Substitutions in a minibinder against a Trichinella cystatin domain-containing protein

The target is a cystatin domain-containing protein from Trichinella: MSAVLFIVVIACLFTNTEESWAAAQRQLGLIKIVIYKKDLAHFEYFHKILEAIDATSPVTYTGTVIFIARMTKCMTSPKMRIKEIYQDCEETGSRLYCTLNYRYQDKPEDYALKCDPIDDSHT

The starting binder is: MTVQELIEKTAKEYNEYVEKNGITSSEEQVDVLIEIIDKNSKITSDKKVVETLWWEFYLLVANISDEIYDNMVELVDKVHQAQEEFLKSQ

Here is the predicted structure of the unmutated complex.
Amino acid sequence: MSAVLFIVVIACLFTNTEESWAAAQRQLGLIKIVIYKKDLAHFEYFHKILEAIDATSPVTYTGTVIFIARMTKCMTSPKMRIKEIYQDCEETGSRLYCTLNYRYQDKPEDYALKCDPIDDSHT
Amino acid sequence: MTVQELIEKTAKEYNEYVEKNGITSSEEQVDVLIEIIDKNSKITSDKKVVETLWWEFYLLVANISDEIYDNMVELVDKVHQAQEEFLKSQ
Repeated sequence: MSAVLFIVVIACLFTNTEESWAAAQRQLGLIKIVIYKKDLAHFEYFHKILEAIDATSPVTYTGTVIFIARMTKCMTSPKMRIKEIYQDCEETGSRLYCTLNYRYQDKPEDYALKCDPIDDSHT
Repeated sequence: MTVQELIEKTAKEYNEYVEKNGITSSEEQVDVLIEIIDKNSKITSDKKVVETLWWEFYLLVANISDEIYDNMVELVDKVHQAQEEFLKSQ
């Protein structure tokens, strides 16, 4: 039995007035797709997004999202679905602090992404 | 008409159409959504409002599909491609 997709609109969340962490949460699905496509194009292993931290409120074609990610032990494969990555793949290595600058008209795999390891040794 | 009013109008029309017509396929649901967004994009000449309308539904499909559907990448790509085609036709 297939579910009917209902769209619930929360009026205030579609404007520039939402808090930056809430704007980041609204973009979580997008950044999961972007990272999936970048992993397939450029990396031997998939990454998981652990936490969305901050974002501009994208009301136009461009924006910035800040999030925490981590590499997994799952090798990249176009046969693997995003849902399976988050369900099945063990995380490895350092947590990564990532900044994504996107323009929707570019291909997702070409969005500007910069990630730096988080030094957890002191904390 | 504000972008907020167009977003609410689009969502309402989509929900009513898919419920009334018993549309349960995720691909067909997205096709219906795209048609309604396209129709409502033509109500106004304000390019920023139109661009925002497409972007907000692109984000909505990405988040909903992540929770509900195994084929979220395909569904989100359909909305993105429709948005690109609409904007190029302007």

All structures and outcomes are computed rather than measured, with each effect derived by comparing predicted interfaces.

Adding Q83R to the starting binder should make binding no different. Binder Q83, in helix 4, rests against target Y104, and arginine keeps that contact and adds a hydrogen bond. Binder H80 meanwhile loses its hydrogen bond to the Y104 backbone, so gains and losses may cancel. The starting design remains the running best.

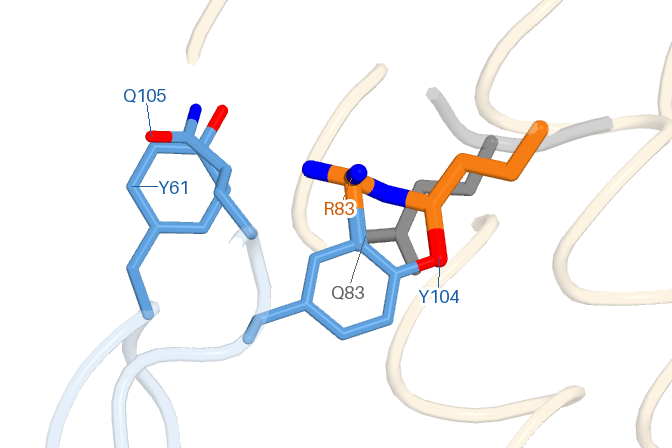
Q83R beside target Y61, Y104 and Q105, with the old side chain in gray, the new one in orange and target residues in blue. Only one of the repeated predictions is pictured each time, with dashes for its possible hydrogen bonds; only those that persist from model to model count as bonds in the text.

The predicted effect of E51L on binding is strongly negative. Binder E51, in helix 3, lies against target Y61 and hydrogen-bonds to it, whereas the variant cannot be placed reliably on the target. A leucine side chain cannot make that bond, which may help anchor the starting pose.

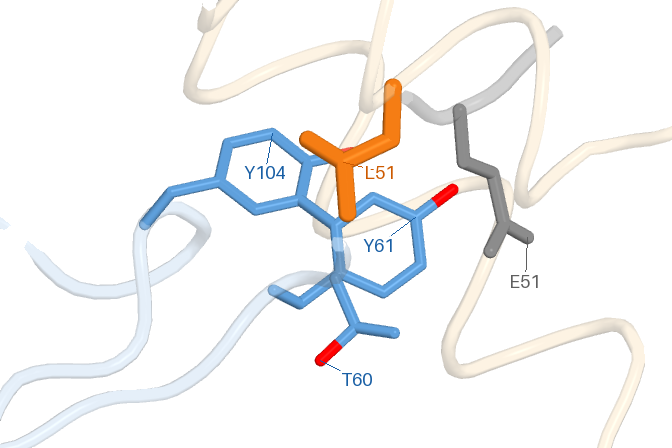
E51L with target T60, Y61 and Y104.

Introducing Q4E+I7V+E51L is predicted to decrease affinity sharply. In binder helix 1, Q4 only grazes target V9, A11 and F14, while I7 sits against V9. The variant again has no dependable pose. E51L alone has a similar effect, so this step says little about the other substitutions.

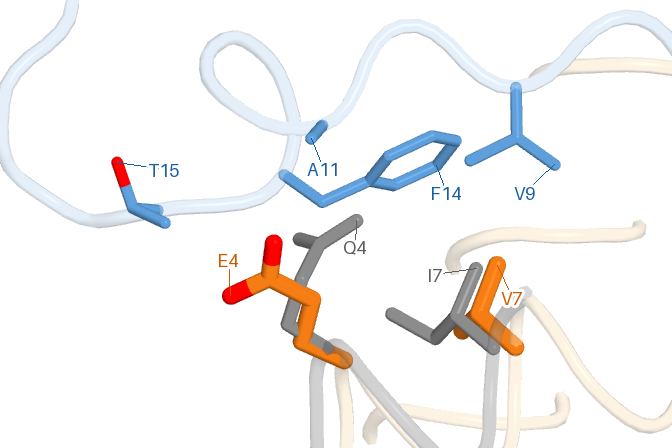
Q4E and I7V with target V9, A11, F14 and T15.

The N63S+M72Q+H80E variant is expected to bind the target worse. Binder N63 hydrogen-bonds to the backbone of target R26 and G29, while the shorter serine merely touches R26. Binder M72 contacts target I33 and I82, and the more polar glutamine retains only I33. At binder position 80, glutamate trades the histidine's contacts with target Y104 for a salt bridge to K37. The pose shifts, and the loss cannot be assigned to any one substitution.

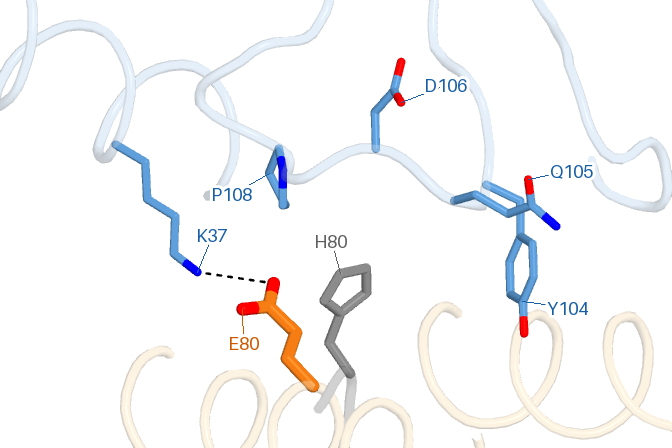
H80E with target K37, Y104, Q105, D106 and P108.

The binder with V76Y is predicted to underperform the running best. Binder V76, in helix 4, makes a hydrophobic contact with target I33, and with tyrosine the pose becomes uncertain. The site probably lacks room for a large ring.

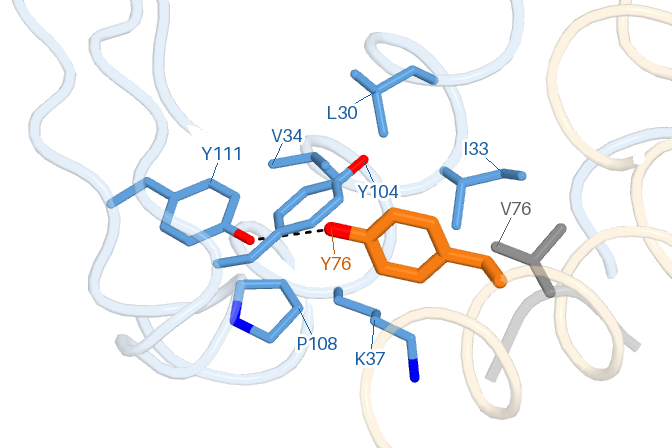
V76Y among target L30, I33, V34 and K37.

Adding D77G should make binding weaker. Binder D77 forms a salt bridge with target K37, and glycine makes no lasting contact. The missing charge pair is the likely cause, although glycine may also loosen helix 4.

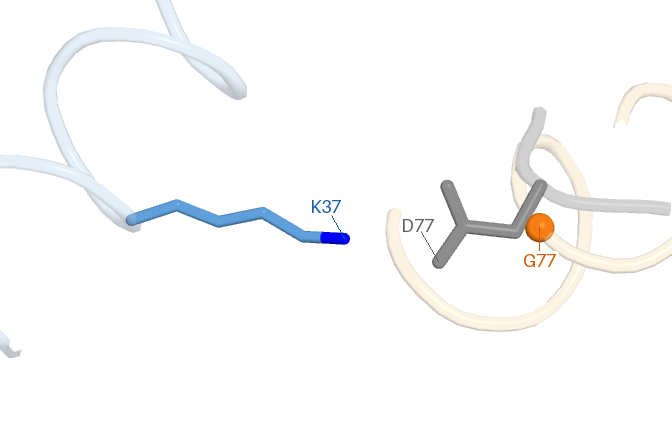
D77G opposite target K37.

The modelled effect of Y14F+E19F+I64L on binding is negative. Without its hydroxyl, binder residue 14 still touches target L5 but loses the hydrogen bond to its backbone, along with the contact with target I7. Binder E19 lies against target F6, whereas F19 finds no stable partner. Binder L64 touches target L5 as isoleucine does. The individual contributions are not separated here.

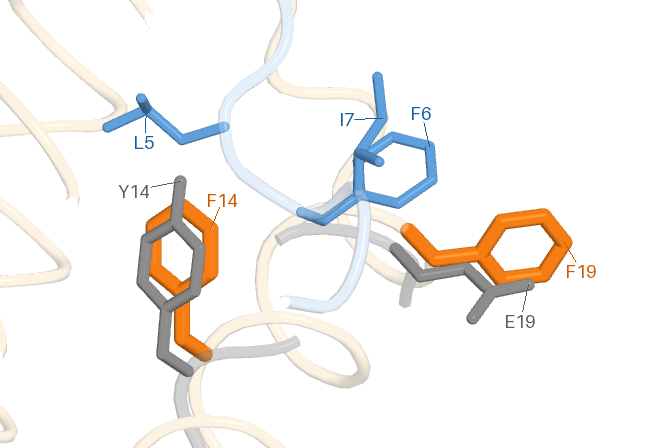
Y14F and E19F with target L5, F6 and I7.

Introducing E51Y greatly decreases the predicted affinity. The hydrogen bond and packing between binder E51 and target Y61 give way to an unresolved pose. Tyrosine can form hydrogen bonds, but its bulky, neutral ring apparently cannot stand in for glutamate in this arrangement.

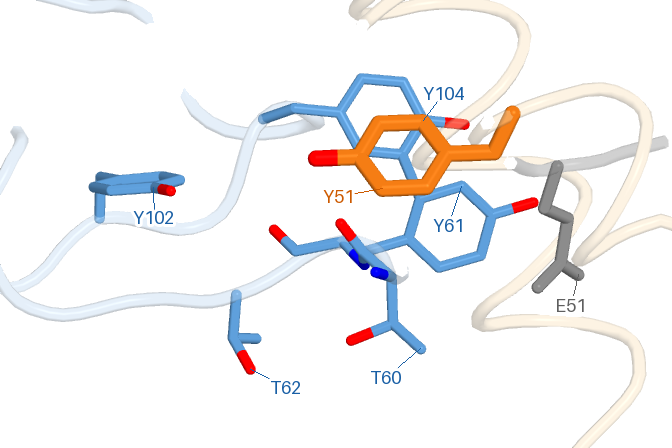
E51Y with target T60, Y61, T62, Y102 and Y104.

The Q4E+W55H+Y69G variant is predicted to bind the target better. Binder W55, in helix 3, spreads across target L30, P58, Y102 and Y104. The smaller histidine stays against the tyrosines and adds a hydrogen bond to Y102, suggesting that a compact polar ring suits this patch. Binder residue 4 goes from marginal contact to none that persists, and residue 69 gives up target L5 and only brushes K83.

The pose also shifts. Binder K48 now lies against target Y61 while E51 no longer packs there, binder M72 reaches target G29, and binder H80 meets target K107 and loses its bond to the Y104 backbone. The gain belongs to the three substitutions together, and all pass into the new running best.

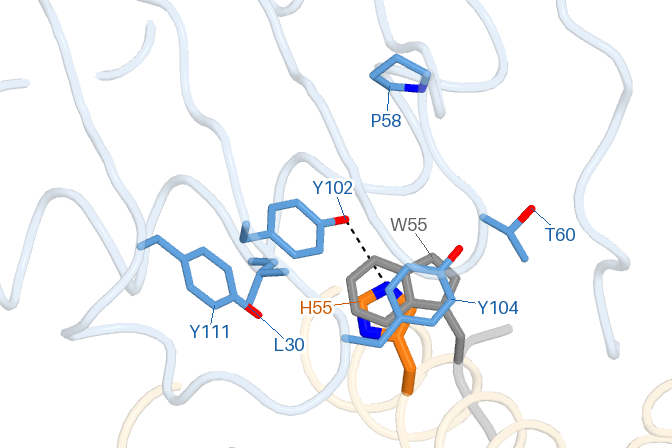
W55H with target L30, P58, Y102 and Y104.

The binder with K48M+L59R+N71S should bind less well than the running best. Binder M48 preserves the lysine's contact with target Y61, and S71 loses only a glancing contact with target R81. Binder L59, however, sits against target Q27 and L30, and arginine there brings a positive charge close to target R26, whose salt bridge with binder E56 disappears. Repulsion is a plausible cause, though L59R is not tested alone.

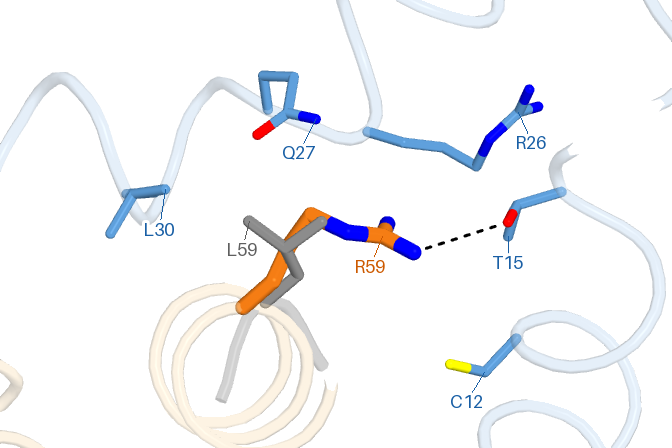
L59R with target R26, Q27 and L30.

Adding L33P should make binding much weaker. In the running best, binder L33 in helix 2 contacts target F6, and the proline variant has no reliable placement. Proline lacks the backbone NH needed for helical hydrogen bonding, so it may disrupt the binder's fold.

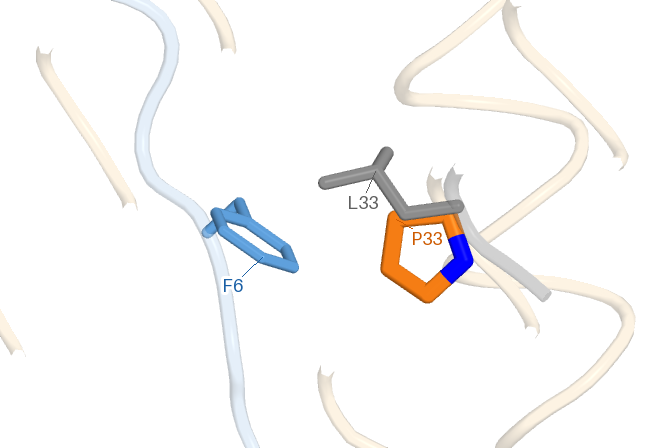
L33P beside target F6.

The computed effect of A62L on binding is strongly negative. Binder A62, in helix 3, fits against G29 in a target helix, and leucine leaves the pose in doubt. Alanine facing glycine lets helices approach closely, and a larger side chain probably forces them apart.

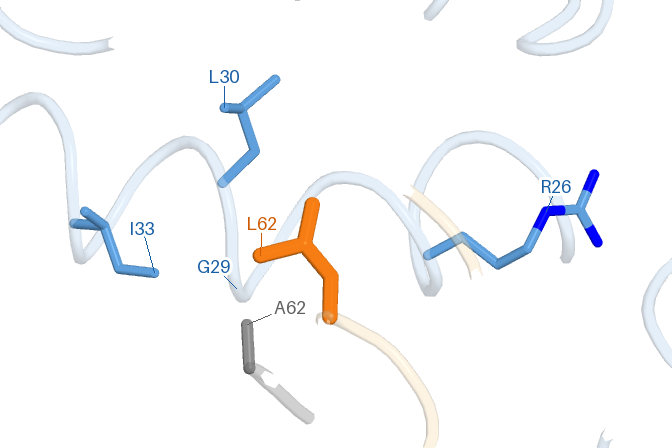
A62L with target R26, G29, L30 and I33.

Introducing Y14F+H55W+G69E is expected to decrease affinity substantially. Binder residue 14 moves from target F6 to L5, and E69 makes no consistent contact where glycine skims target K83. Restoring tryptophan at binder position 55 recovers target L30 and keeps packing with Y102, but gives up the Y102 hydrogen bond and the Y104 contact. Binder E84 also loses its salt bridge to target K107. The result fits a preference for histidine without isolating it.

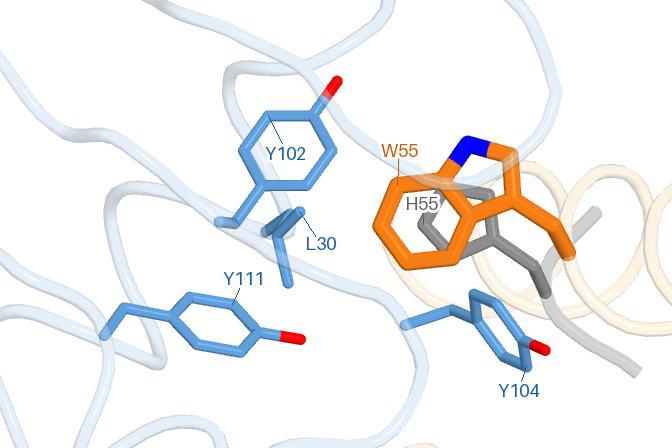
H55W with target L30, Y102, Y104 and Y111.

The H80E variant is expected to bind the target better, and it becomes the running best. Binder H80 rests against target K107 and P108, whereas glutamate sits near the like-charged target E109, which does not explain a gain. Nearby target K37 and K107 may favor an acid, and new contacts from binder I7 to target F14 and binder A11 to target I10 may help. The earlier loss with N63S+M72Q+H80E shows how a combination on another background can obscure a useful substitution.

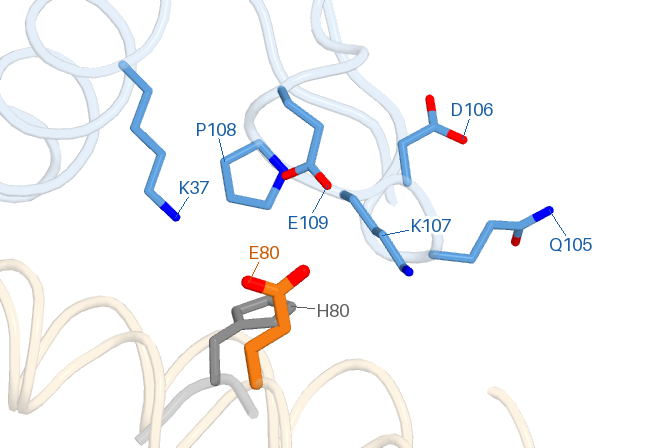
H80E with target K37, K107, P108 and E109.

The binder with Y14F roughly matches the running best in predicted binding and is not carried forward. Binder Y14 now only grazes target I7, and phenylalanine has no persistent contact. The starting design's hydrogen bond to target L5 is already absent, which probably makes the hydroxyl dispensable.

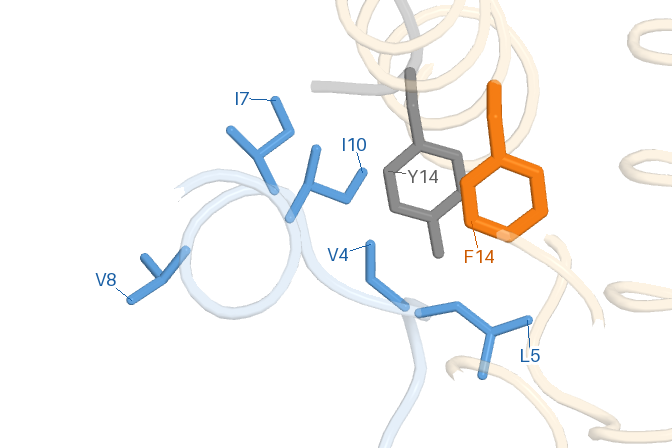
Y14F with target V4, L5, I7, V8 and I10.

Adding T52L should make binding much weaker. Binder T52, in helix 3, lies against target Y104, while leucine makes only marginal contact with P58 and Y104. The longer side chain may fit poorly beside the tyrosine, so that added hydrophobicity brings no added packing.

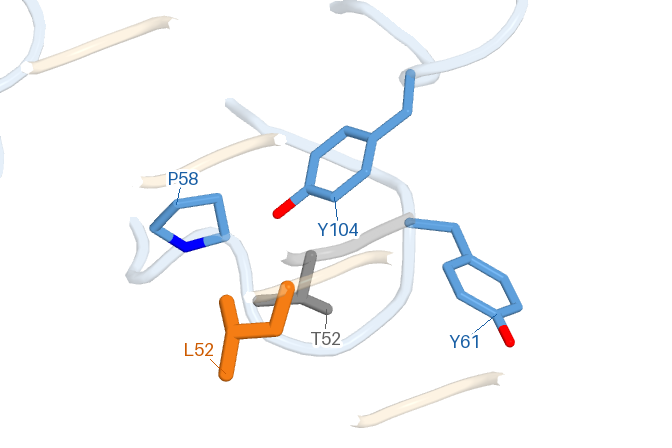
T52L with target P58, Y61 and Y104.

The predicted effect of H55F on binding is negative. Phenylalanine preserves the packing of binder H55 against target Y102 and Y104 but cannot hydrogen-bond to Y102, and binder L59 loses target Q27. Since tryptophan also lacks this bond in the models, this single substitution supports the inference that histidine's polar contact matters beyond ring packing.

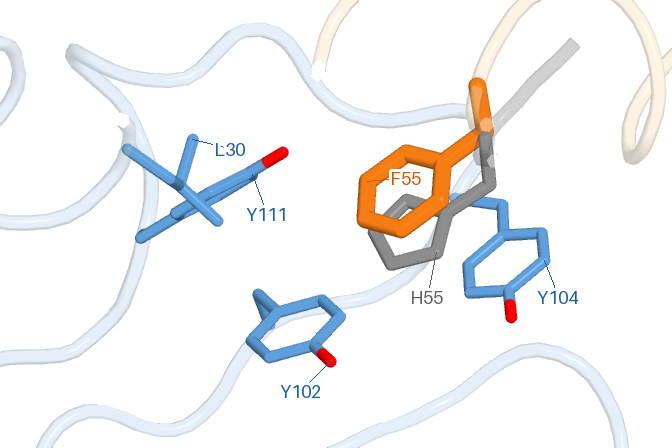
H55F with target L30, Y102, Y104 and Y111.

Introducing E51L into the running best increases its predicted affinity, and the substitution is kept. Binder E51 by now only skims target Q105, and leucine lightly touches Y104 and Q105. The pose shifts, and binder T52 stops packing against target Y104. These contacts do not explain the gain, but they suggest why a substitution so costly in the starting design is now tolerated: E51 no longer has a bond with target Y61 to lose.

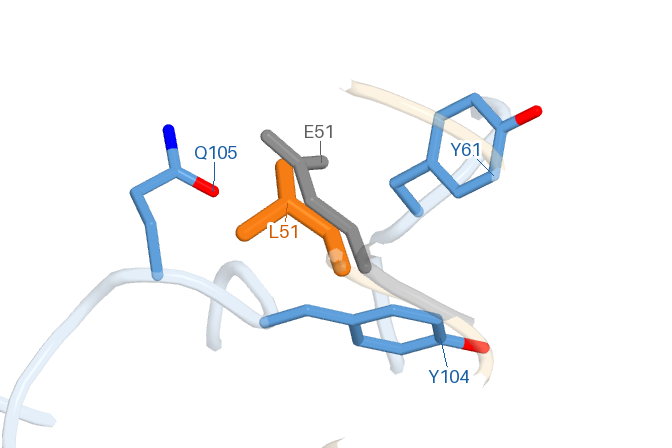
E51L with target Y61, Y104 and Q105.

The K48R variant is predicted to bind the target far worse. Binder K48 lies against target Y61, whereas arginine holds no steady contact and the pose moves. Charge is conserved, and methionine retains this contact in an earlier step, so the tyrosine may accommodate a slender chain more readily than a broad guanidinium group.

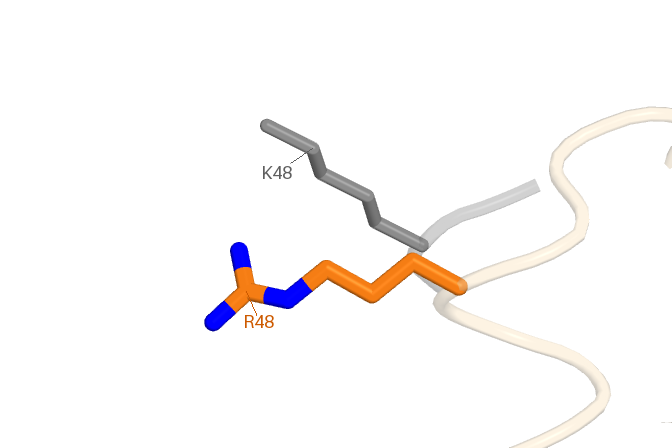
K48R, with the previous binder laid onto the new pose and no target residue close enough to be drawn.

The best design overall carries Q4E+E51L+W55H+Y69G+H80E. It is predicted to bind far better than the starting design, and its interface is modelled with confidence. Its sequence is: MTVEELIEKTAKEYNEYVEKNGITSSEEQVDVLIEIIDKNSKITSDKKVVLTLWHEFYLLVANISDEIGDNMVELVDKVEQAQEEFLKSQ

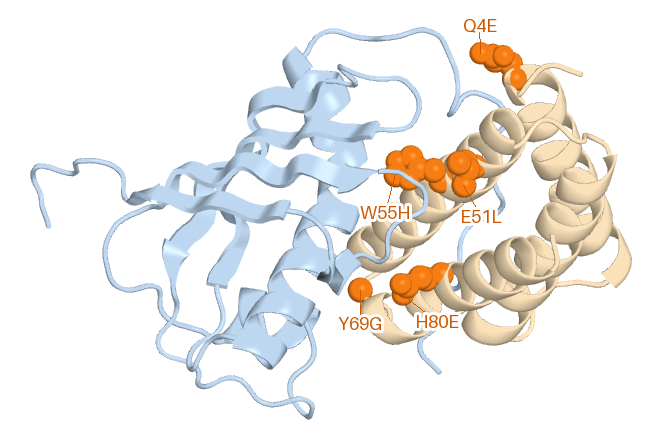
The final complex, with the target in pale blue, the binder in pale orange and side chains that differ from the start as orange spheres.

The predictions favor an interface carried mainly by binder helices 3 and 4. Against the target helix spanning R26 to K37, they favor a small residue at binder position 62 facing G29, a compact hydrophobic one at 76 facing I33, and an acid at 77 pairing with K37. The best design also retains hydrophobic packing from binder Y58 and L59 to target L30, M72 to target I33 and I82, and V73 to target Y36 and I82. Binder N63 hydrogen-bonds to the target backbone, and binder E56, D66 and E84 pair with target R26, K32 and K107, respectively, although these retained contacts are not tested individually. Glutamate is favored at binder position 80, where it pairs with target K37 in the final model despite lying near E109.

At the target's tyrosines, the predictions favor histidine at binder position 55, bonding to Y102 and lying against Y104, together with lysine at 48 against Y61 and threonine over leucine at 52. Binder position 51 depends on context, preferring glutamate while it bonds to target Y61 and leucine in the later design where that bond is gone. The predictions argue against bulk at binder positions 62 and 76, proline at 33, glycine at 77, arginine at 48 and, less certainly, a positive charge at 59 beside target R26.